# Editing a minibinder against a DUF2218 domain-containing protein

The target is a DUF2218 domain-containing protein from Actinomycetes.

Target sequence: MPTTTLVTSVQLSKAEALEILSDALSASWVSDDPGEVTLALHDGVMLSIEVPKFGEDLPLTLDCHHRDPKVLEQVVNQVVSTLTGTLGWTIHIPL

Starting binder sequence: NRRRRYRRILARFQESVNRSLAFSKLSDKEKKIIQDLLSKDFTAEELEEKSYEYWKKAKKDPNNKFLMYLFLLLYEKAEAVEQAEQ

All structures here are computed models, so read every effect on binding as a prediction rather than a measurement.

## Around target F54 and E16

The first round makes R8Y/Q83Y in the binder. R8, in helix 1, has no stable contact with the target, while Q83, in helix 4, hydrogen-bonds to the backbone of target loop residue F54. The pair is predicted to strengthen binding and becomes the running best. Y83 lies against target F54, Y8 finds no partner, and binder S20 and F23 gain contacts around target S13, E16 and I20. Added packing may help, but neither edit can be credited alone.

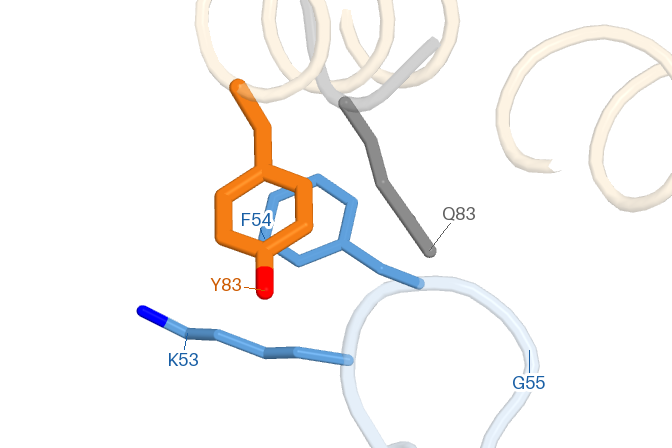
Q83Y beside target K53, F54 and G55, with the old side chain gray, the new one orange and target residues blue. Dashes in these pictures mark polar contacts in a single prediction; only those that persist from model to model count as bonds in the text.

Round 2 tries R19H/E79Q. Binder R19, in helix 1, forms a salt bridge with target E16, and E79, in helix 4, rests against target F54. The variant is predicted to bind more weakly than the running best. H19 loses steady contact and Q79 only grazes F54. Histidine is shorter than arginine and mostly uncharged, so the missing salt bridge is a plausible cost.

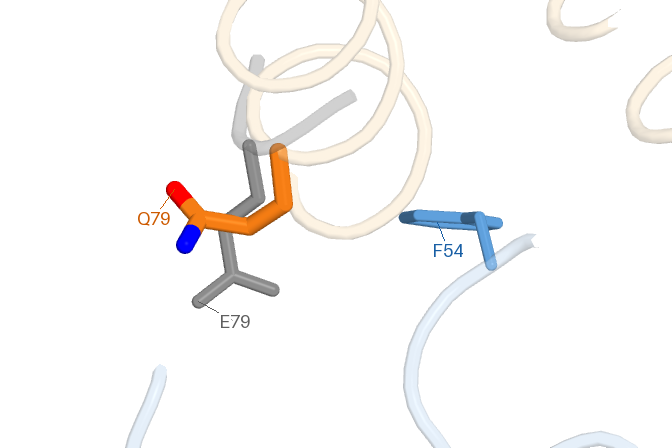
E79Q beside target F54.

S20R replaces a helix 1 serine that hydrogen-bonds to target S13 and touches target E16. This edit is predicted to weaken binding greatly. R20 keeps both partners, but binder E79 and Y83 come away from target F54. A long side chain in this close-fitting spot may shift the binder enough to disturb packing elsewhere.

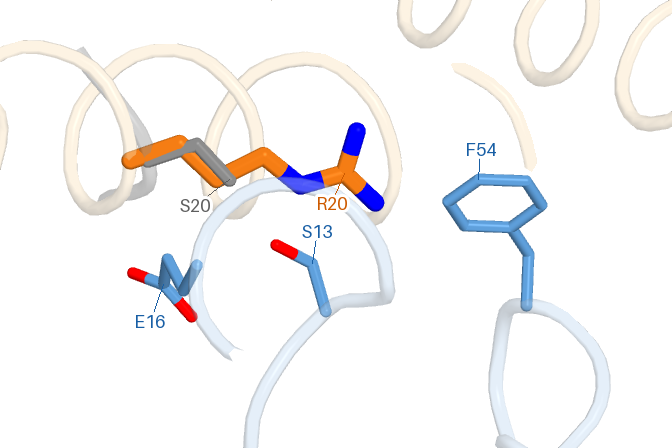
S20R with target S13, E16 and F54.

Next, Y83M exchanges the ring lying against target F54 for a flexible chain. Binding is predicted to weaken. M83 merely brushes target K53 and F54, and binder F23 loses its contacts with target E16 and I20. In this setting, methionine seems to fit the loop less closely than tyrosine.

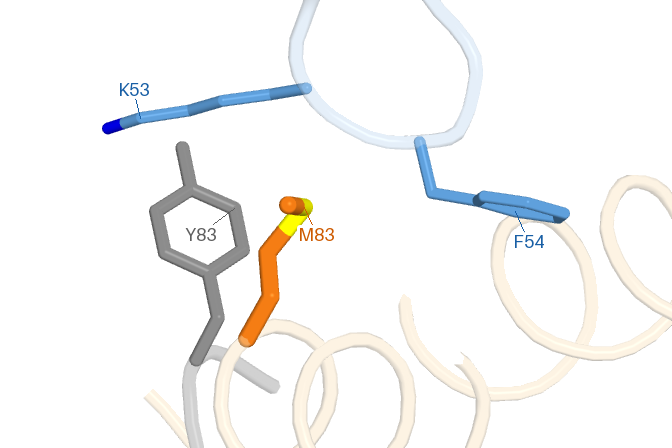
Y83M near target K53 and F54.

## The target's K14–I20 helix and W29–V37 segment

Round 5 combines W55Y/L72W. Binder W55, in helix 3, hydrogen-bonds to target S31 and covers the loop from S31 to P34, while L72, in helix 4, sits against target K14 and A15. The design is predicted to bind far more weakly. Its placement on the target is too uncertain to read new contacts. Reduced loop coverage and crowding at position 72 are both possible causes.

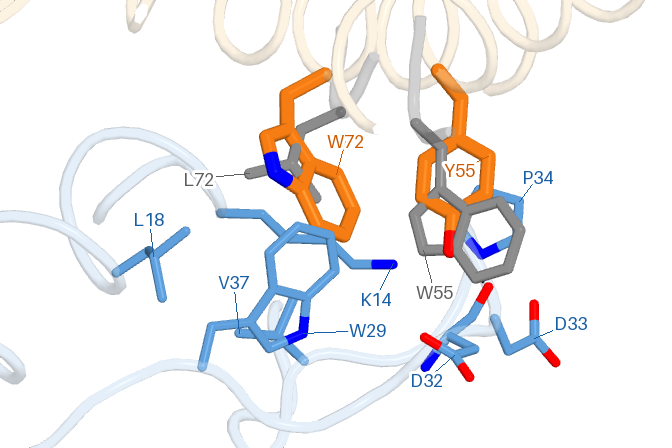
W55Y/L72W with target K14, L18, W29, D32, D33, P34 and V37.

M68A/Y83N shortens two helix 4 residues: M68, which touches target L18 and E19, and Y83, which touches target F54. Together they are predicted to weaken binding. A68 hardly reaches L18, and N83 trades ring packing for a hydrogen bond to the F54 backbone. Lost nonpolar contact at either site could be responsible.

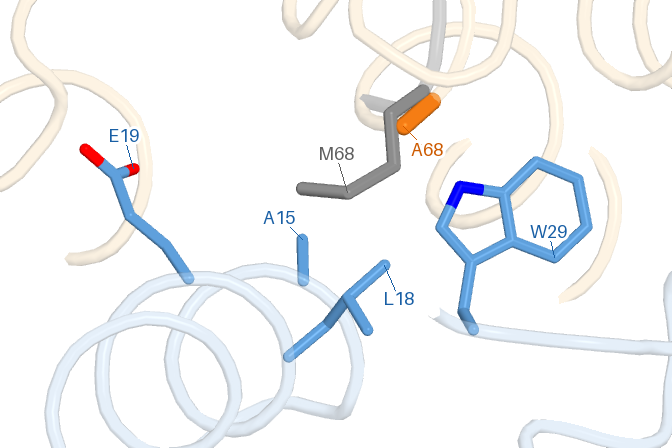
M68A with target A15, L18, E19 and W29.

F71W enlarges a helix 4 ring nestled among target W29, P34 and V37. This variant is predicted to bind more tightly, and W71 joins the running best. It keeps all three contacts, reaches target S31 and hydrogen-bonds to the backbone of target P34. Tryptophan probably suits the site because it offers both a broader surface and a ring NH, a donor that phenylalanine lacks.

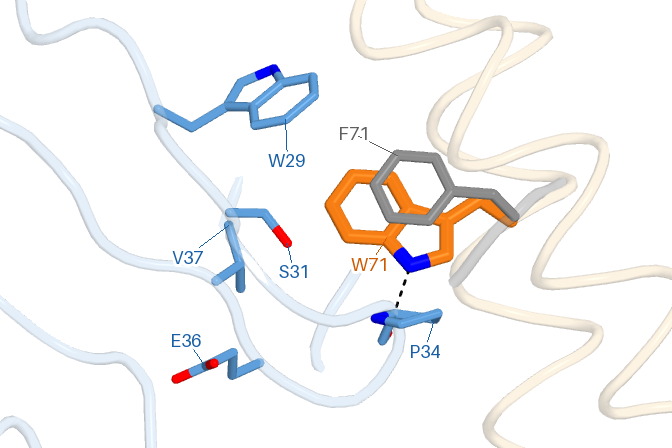
F71W among target W29, S31, P34, E36 and V37.

Round 8, Y69H/W71Q, replaces that tryptophan along with nearby binder Y69, which touches target A15 and E19 and hydrogen-bonds to the latter. The prediction is weaker binding. H69 retains the bond to E19 and reaches target W29. Q71 bonds to the backbone of target G35 but loses the ring's packing, suggesting that a hydrogen bond alone cannot stand in for an aromatic surface here.

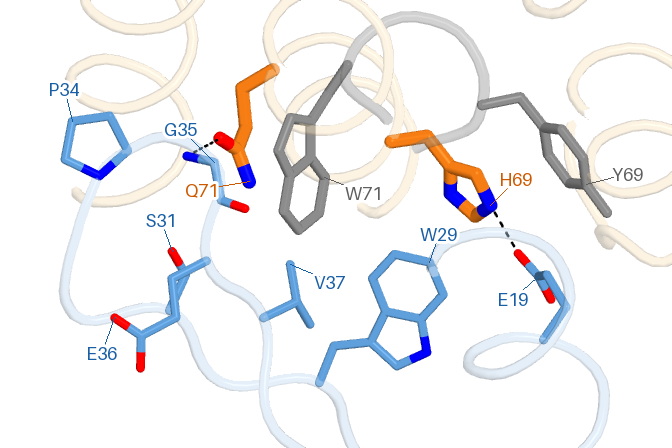
Y69H/W71Q with target E19, W29, S31, P34, G35, E36 and V37.

Y69L/A80L removes the same tyrosine from target A15 and E19 and enlarges a helix 4 alanine facing target F54. These edits are predicted to weaken binding. L80 still meets F54, whereas L69 only skims A15. Leucine cannot hydrogen-bond to E19 through its side chain, which may account for the loss.

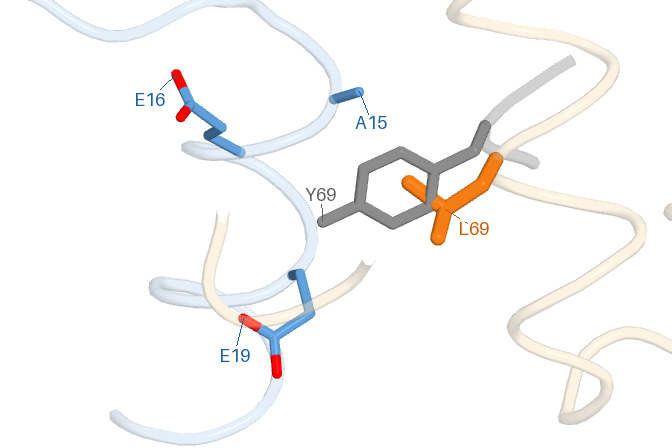
Y69L near target A15, E16 and E19.

In round 10, S24N alters a binder loop residue in faint contact with target E19. The result is predicted to bind more weakly. N24 has no lasting partner, binder S20 loses its bond to target S13, and binder K65 gains a salt bridge to target E19. These mixed shifts give no clear explanation.

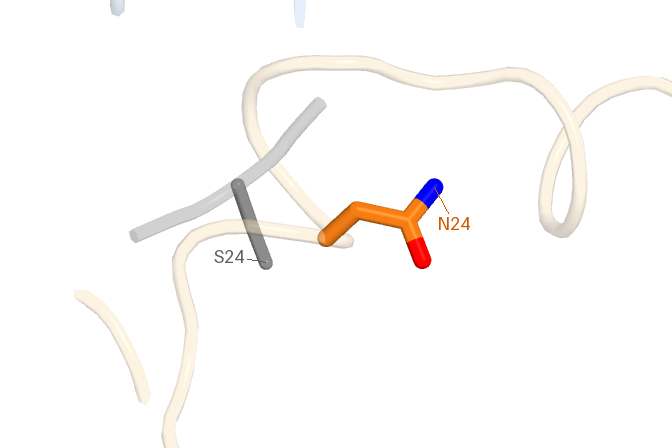
S24N, with the old binder laid onto the new pose and no target residue close enough to draw.

L72W/E79D changes the leucine now seated against target K14, A15 and L18, plus a glutamate that has no steady contact in the running best. Binding is predicted to weaken sharply. D79 stays free, while W72 extends to target G35, E36 and V37. Binder S20, F23 and W55 all lose contacts, so the bulky ring may be wedging the surfaces apart. A residue can touch more of the target while the design as a whole fares worse.

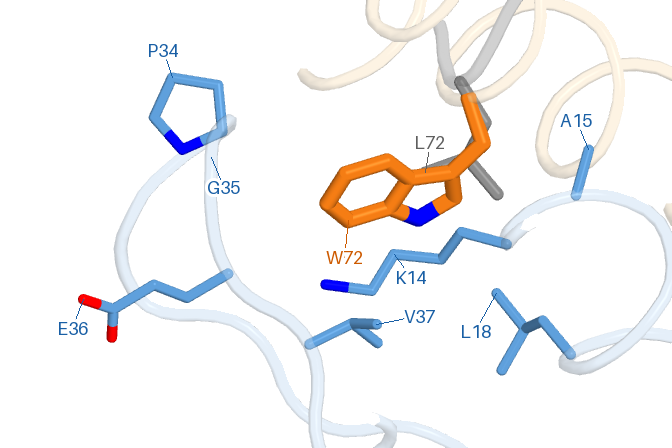
L72W among target K14, A15, L18, P34, G35, E36 and V37.

## Helix 4 along the target's loops

A80W puts a large ring in place of the binder alanine next to target F54. Predicted binding is about the same, so the running best keeps alanine. W80 touches target F54 and G55, but binder F13 loses its contact with F54. The position evidently has room, though the new packing may simply replace the old.

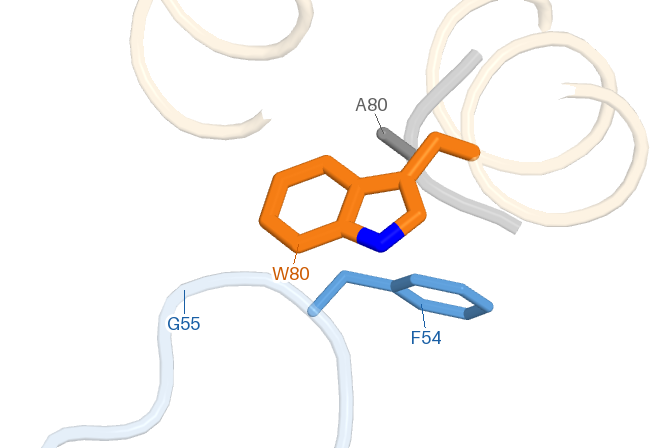
A80W beside target F54 and G55.

Round 13 makes K25Y/Y83M. Binder K25, in a loop, just reaches target E19, and Y83 now lies against target F54 and G55. The pair is predicted to leave binding essentially unchanged and is not kept. Y25 remains marginal, and M83 settles against F54. Methionine fits more closely than in round 4, so its effect may depend on the surrounding sequence.

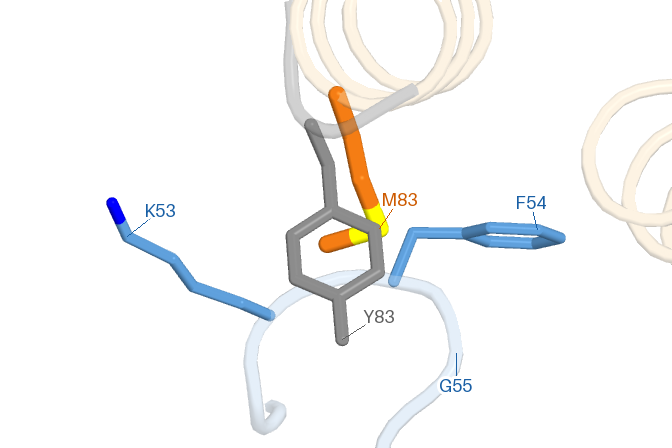
Y83M with target K53, F54 and G55.

F13Y/Y75M edits two binder rings: F13, in helix 1, against target F54, and Y75, in helix 4, against target P34 and G35. Little change in binding is predicted, and the running best stands. Y13 still meets F54, and M75 holds P34 while giving up G35. Preserving nonpolar contact with the phenylalanine and proline may be sufficient.

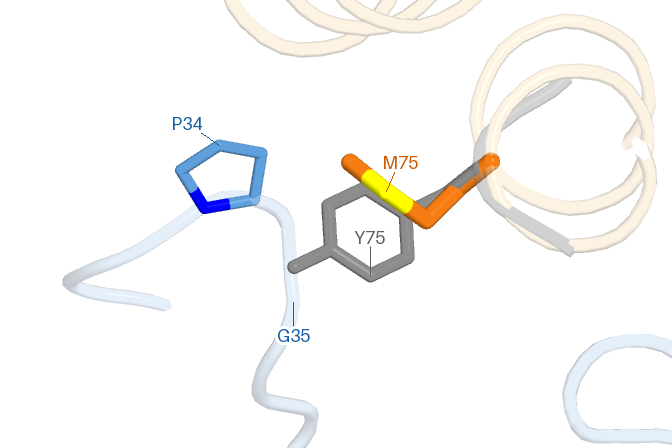
Y75M beside target P34 and G35.

Next comes L73K/E76V, where binder L73 lightly touches target A15 and E76 rests on target F54. This design is predicted to bind more weakly. K73 gains a hydrogen bond to target S13, but the shorter V76 scarcely reaches F54. The new bond may not repay the lost packing or the cost of drawing a charge out of water.

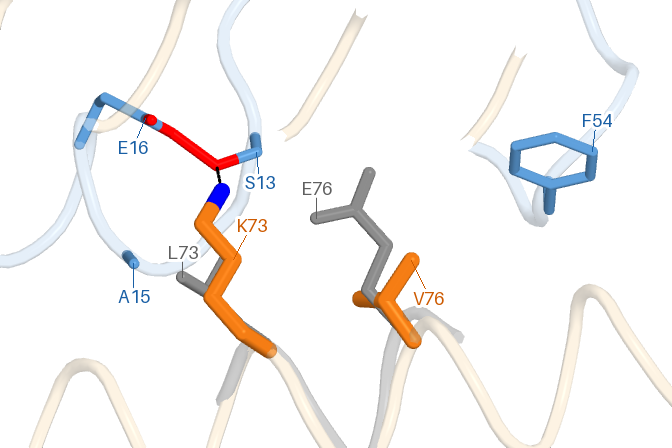
L73K/E76V with target S13, A15, E16 and F54.

## The contact faces of binder helices 1 and 4

Round 16 tries I9L/W71F. Binder I9 touches target F54, while W71 contacts target W29, S31, P34 and V37 and bonds to the P34 backbone. The edits are predicted to weaken binding. L9 loses steady contact, and F71 gives up both S31 and the hydrogen bond. This agrees with round 7, although I9L may share the cost.

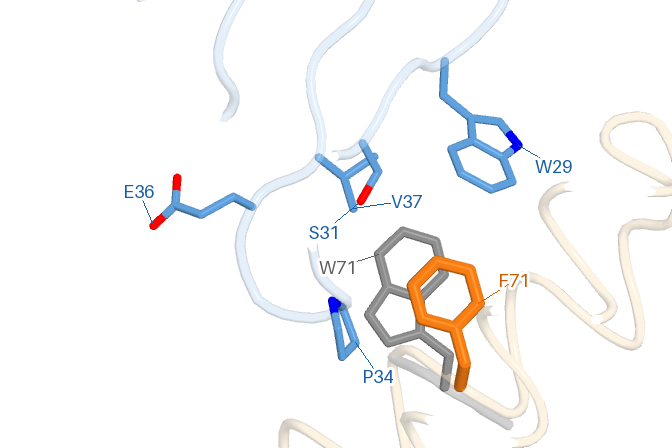
W71F among target W29, S31, P34, E36 and V37.

F23M/W71F pairs the same reversal with an edit to binder F23, which lies against target E19 and I20. Binding is predicted to hold roughly level, and neither edit is carried forward. F71 again lacks the hydrogen bond, here touching target S31, P34 and V37. M23 keeps its predecessor's partners and adds target E16, possibly offsetting the loss of tryptophan.

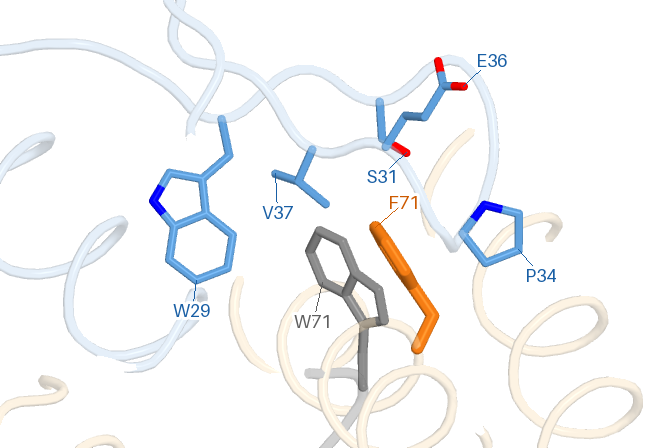
W71F with target W29, S31, P34, E36 and V37.

F23R/Y83Q puts polar side chains in place of the binder rings on target E19 and I20 and on target F54 and G55. The variant is predicted to bind about as tightly as the running best, which stays in place. R23 swaps packing for a salt bridge with target E16. Q83 lies along target K53 and F54 and hydrogen-bonds to the F54 backbone. The polar gains may balance the lost ring contacts.

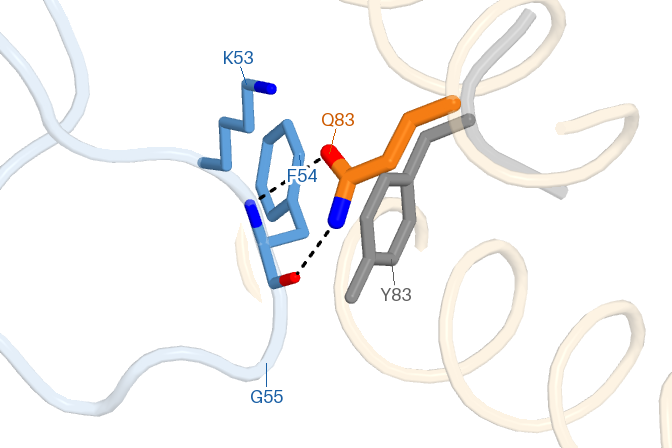
Y83Q beside target K53, F54 and G55.

Round 19 makes R12K/Y83Q. Binder R12, in helix 1, leans on target F54, and Y83 covers target F54 and G55. The pair is predicted to strengthen binding and becomes the running best. K12 still touches F54, and Q83 again combines packing with a backbone hydrogen bond. That bond may help, but it also appears in round 18 without a net gain, and the contacts do not reveal what lysine adds.

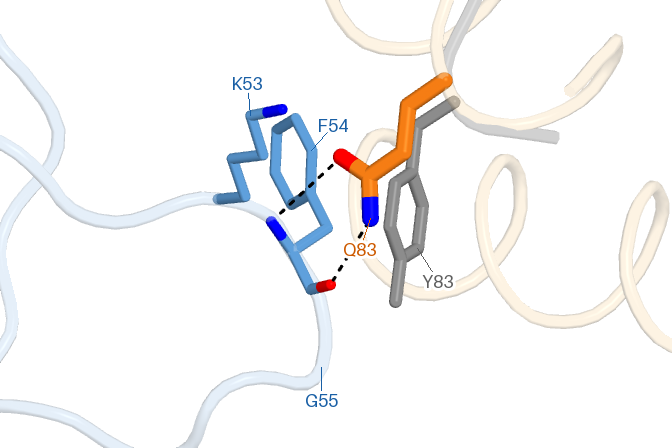
Y83Q with target K53, F54 and G55.

## The whole interface

The best design overall carries R8Y/R12K/F71W, with position 83 back at its starting glutamine. It is predicted to bind far more tightly than the starting binder, and its interface is modeled with confidence.

Final binder sequence: NRRRRYRYILAKFQESVNRSLAFSKLSDKEKKIIQDLLSKDFTAEELEEKSYEYWKKAKKDPNNKFLMYLWLLLYEKAEAVEQAEQ

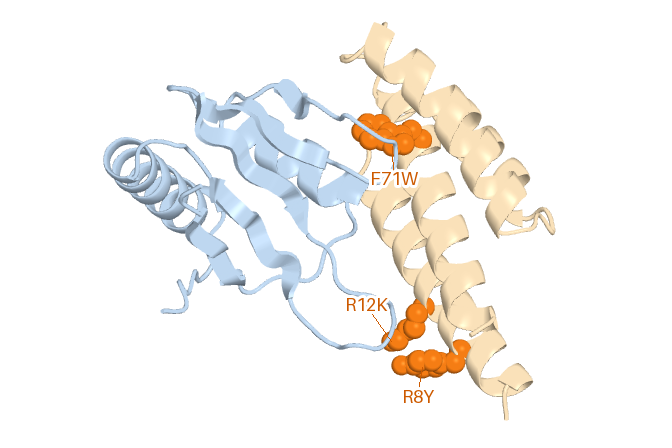
The final complex, with the target pale blue, the binder pale orange and side chains that differ from the start as orange spheres.

The predictions favor aromatic cover over the target's W29–V37 segment. Tryptophan at binder position 71 has the clearest support, combining broad packing with a hydrogen bond to the backbone of target P34. Binder Y52, W55 and Y75 surround the same proline, and methionine appears tolerable at 75.

Along the target's K14–I20 helix, the models favor a small polar serine at binder position 20 and medium-sized nonpolar residues at 68 and 72. They also favor partners for the acidic side chains: binder R19 for target E16, and binder Y69 for target E19. Apart from S20, these preferences rest on paired edits.

Target F54 is enclosed by binder K12, F13, E76, A80 and Q83. This region accepts more variety, including tryptophan at 80, and the preferred residue at 83 seems to depend on the accompanying edits. The favored combination is lysine at 12 with a glutamine at 83 that both packs and bonds to the target backbone.

The predictions argue against arginine at binder position 20 and asparagine at 24. With the caution due to paired edits, they also disfavor tryptophan at 72 and smaller side chains that surrender packing at 68, 69, 71 or 76.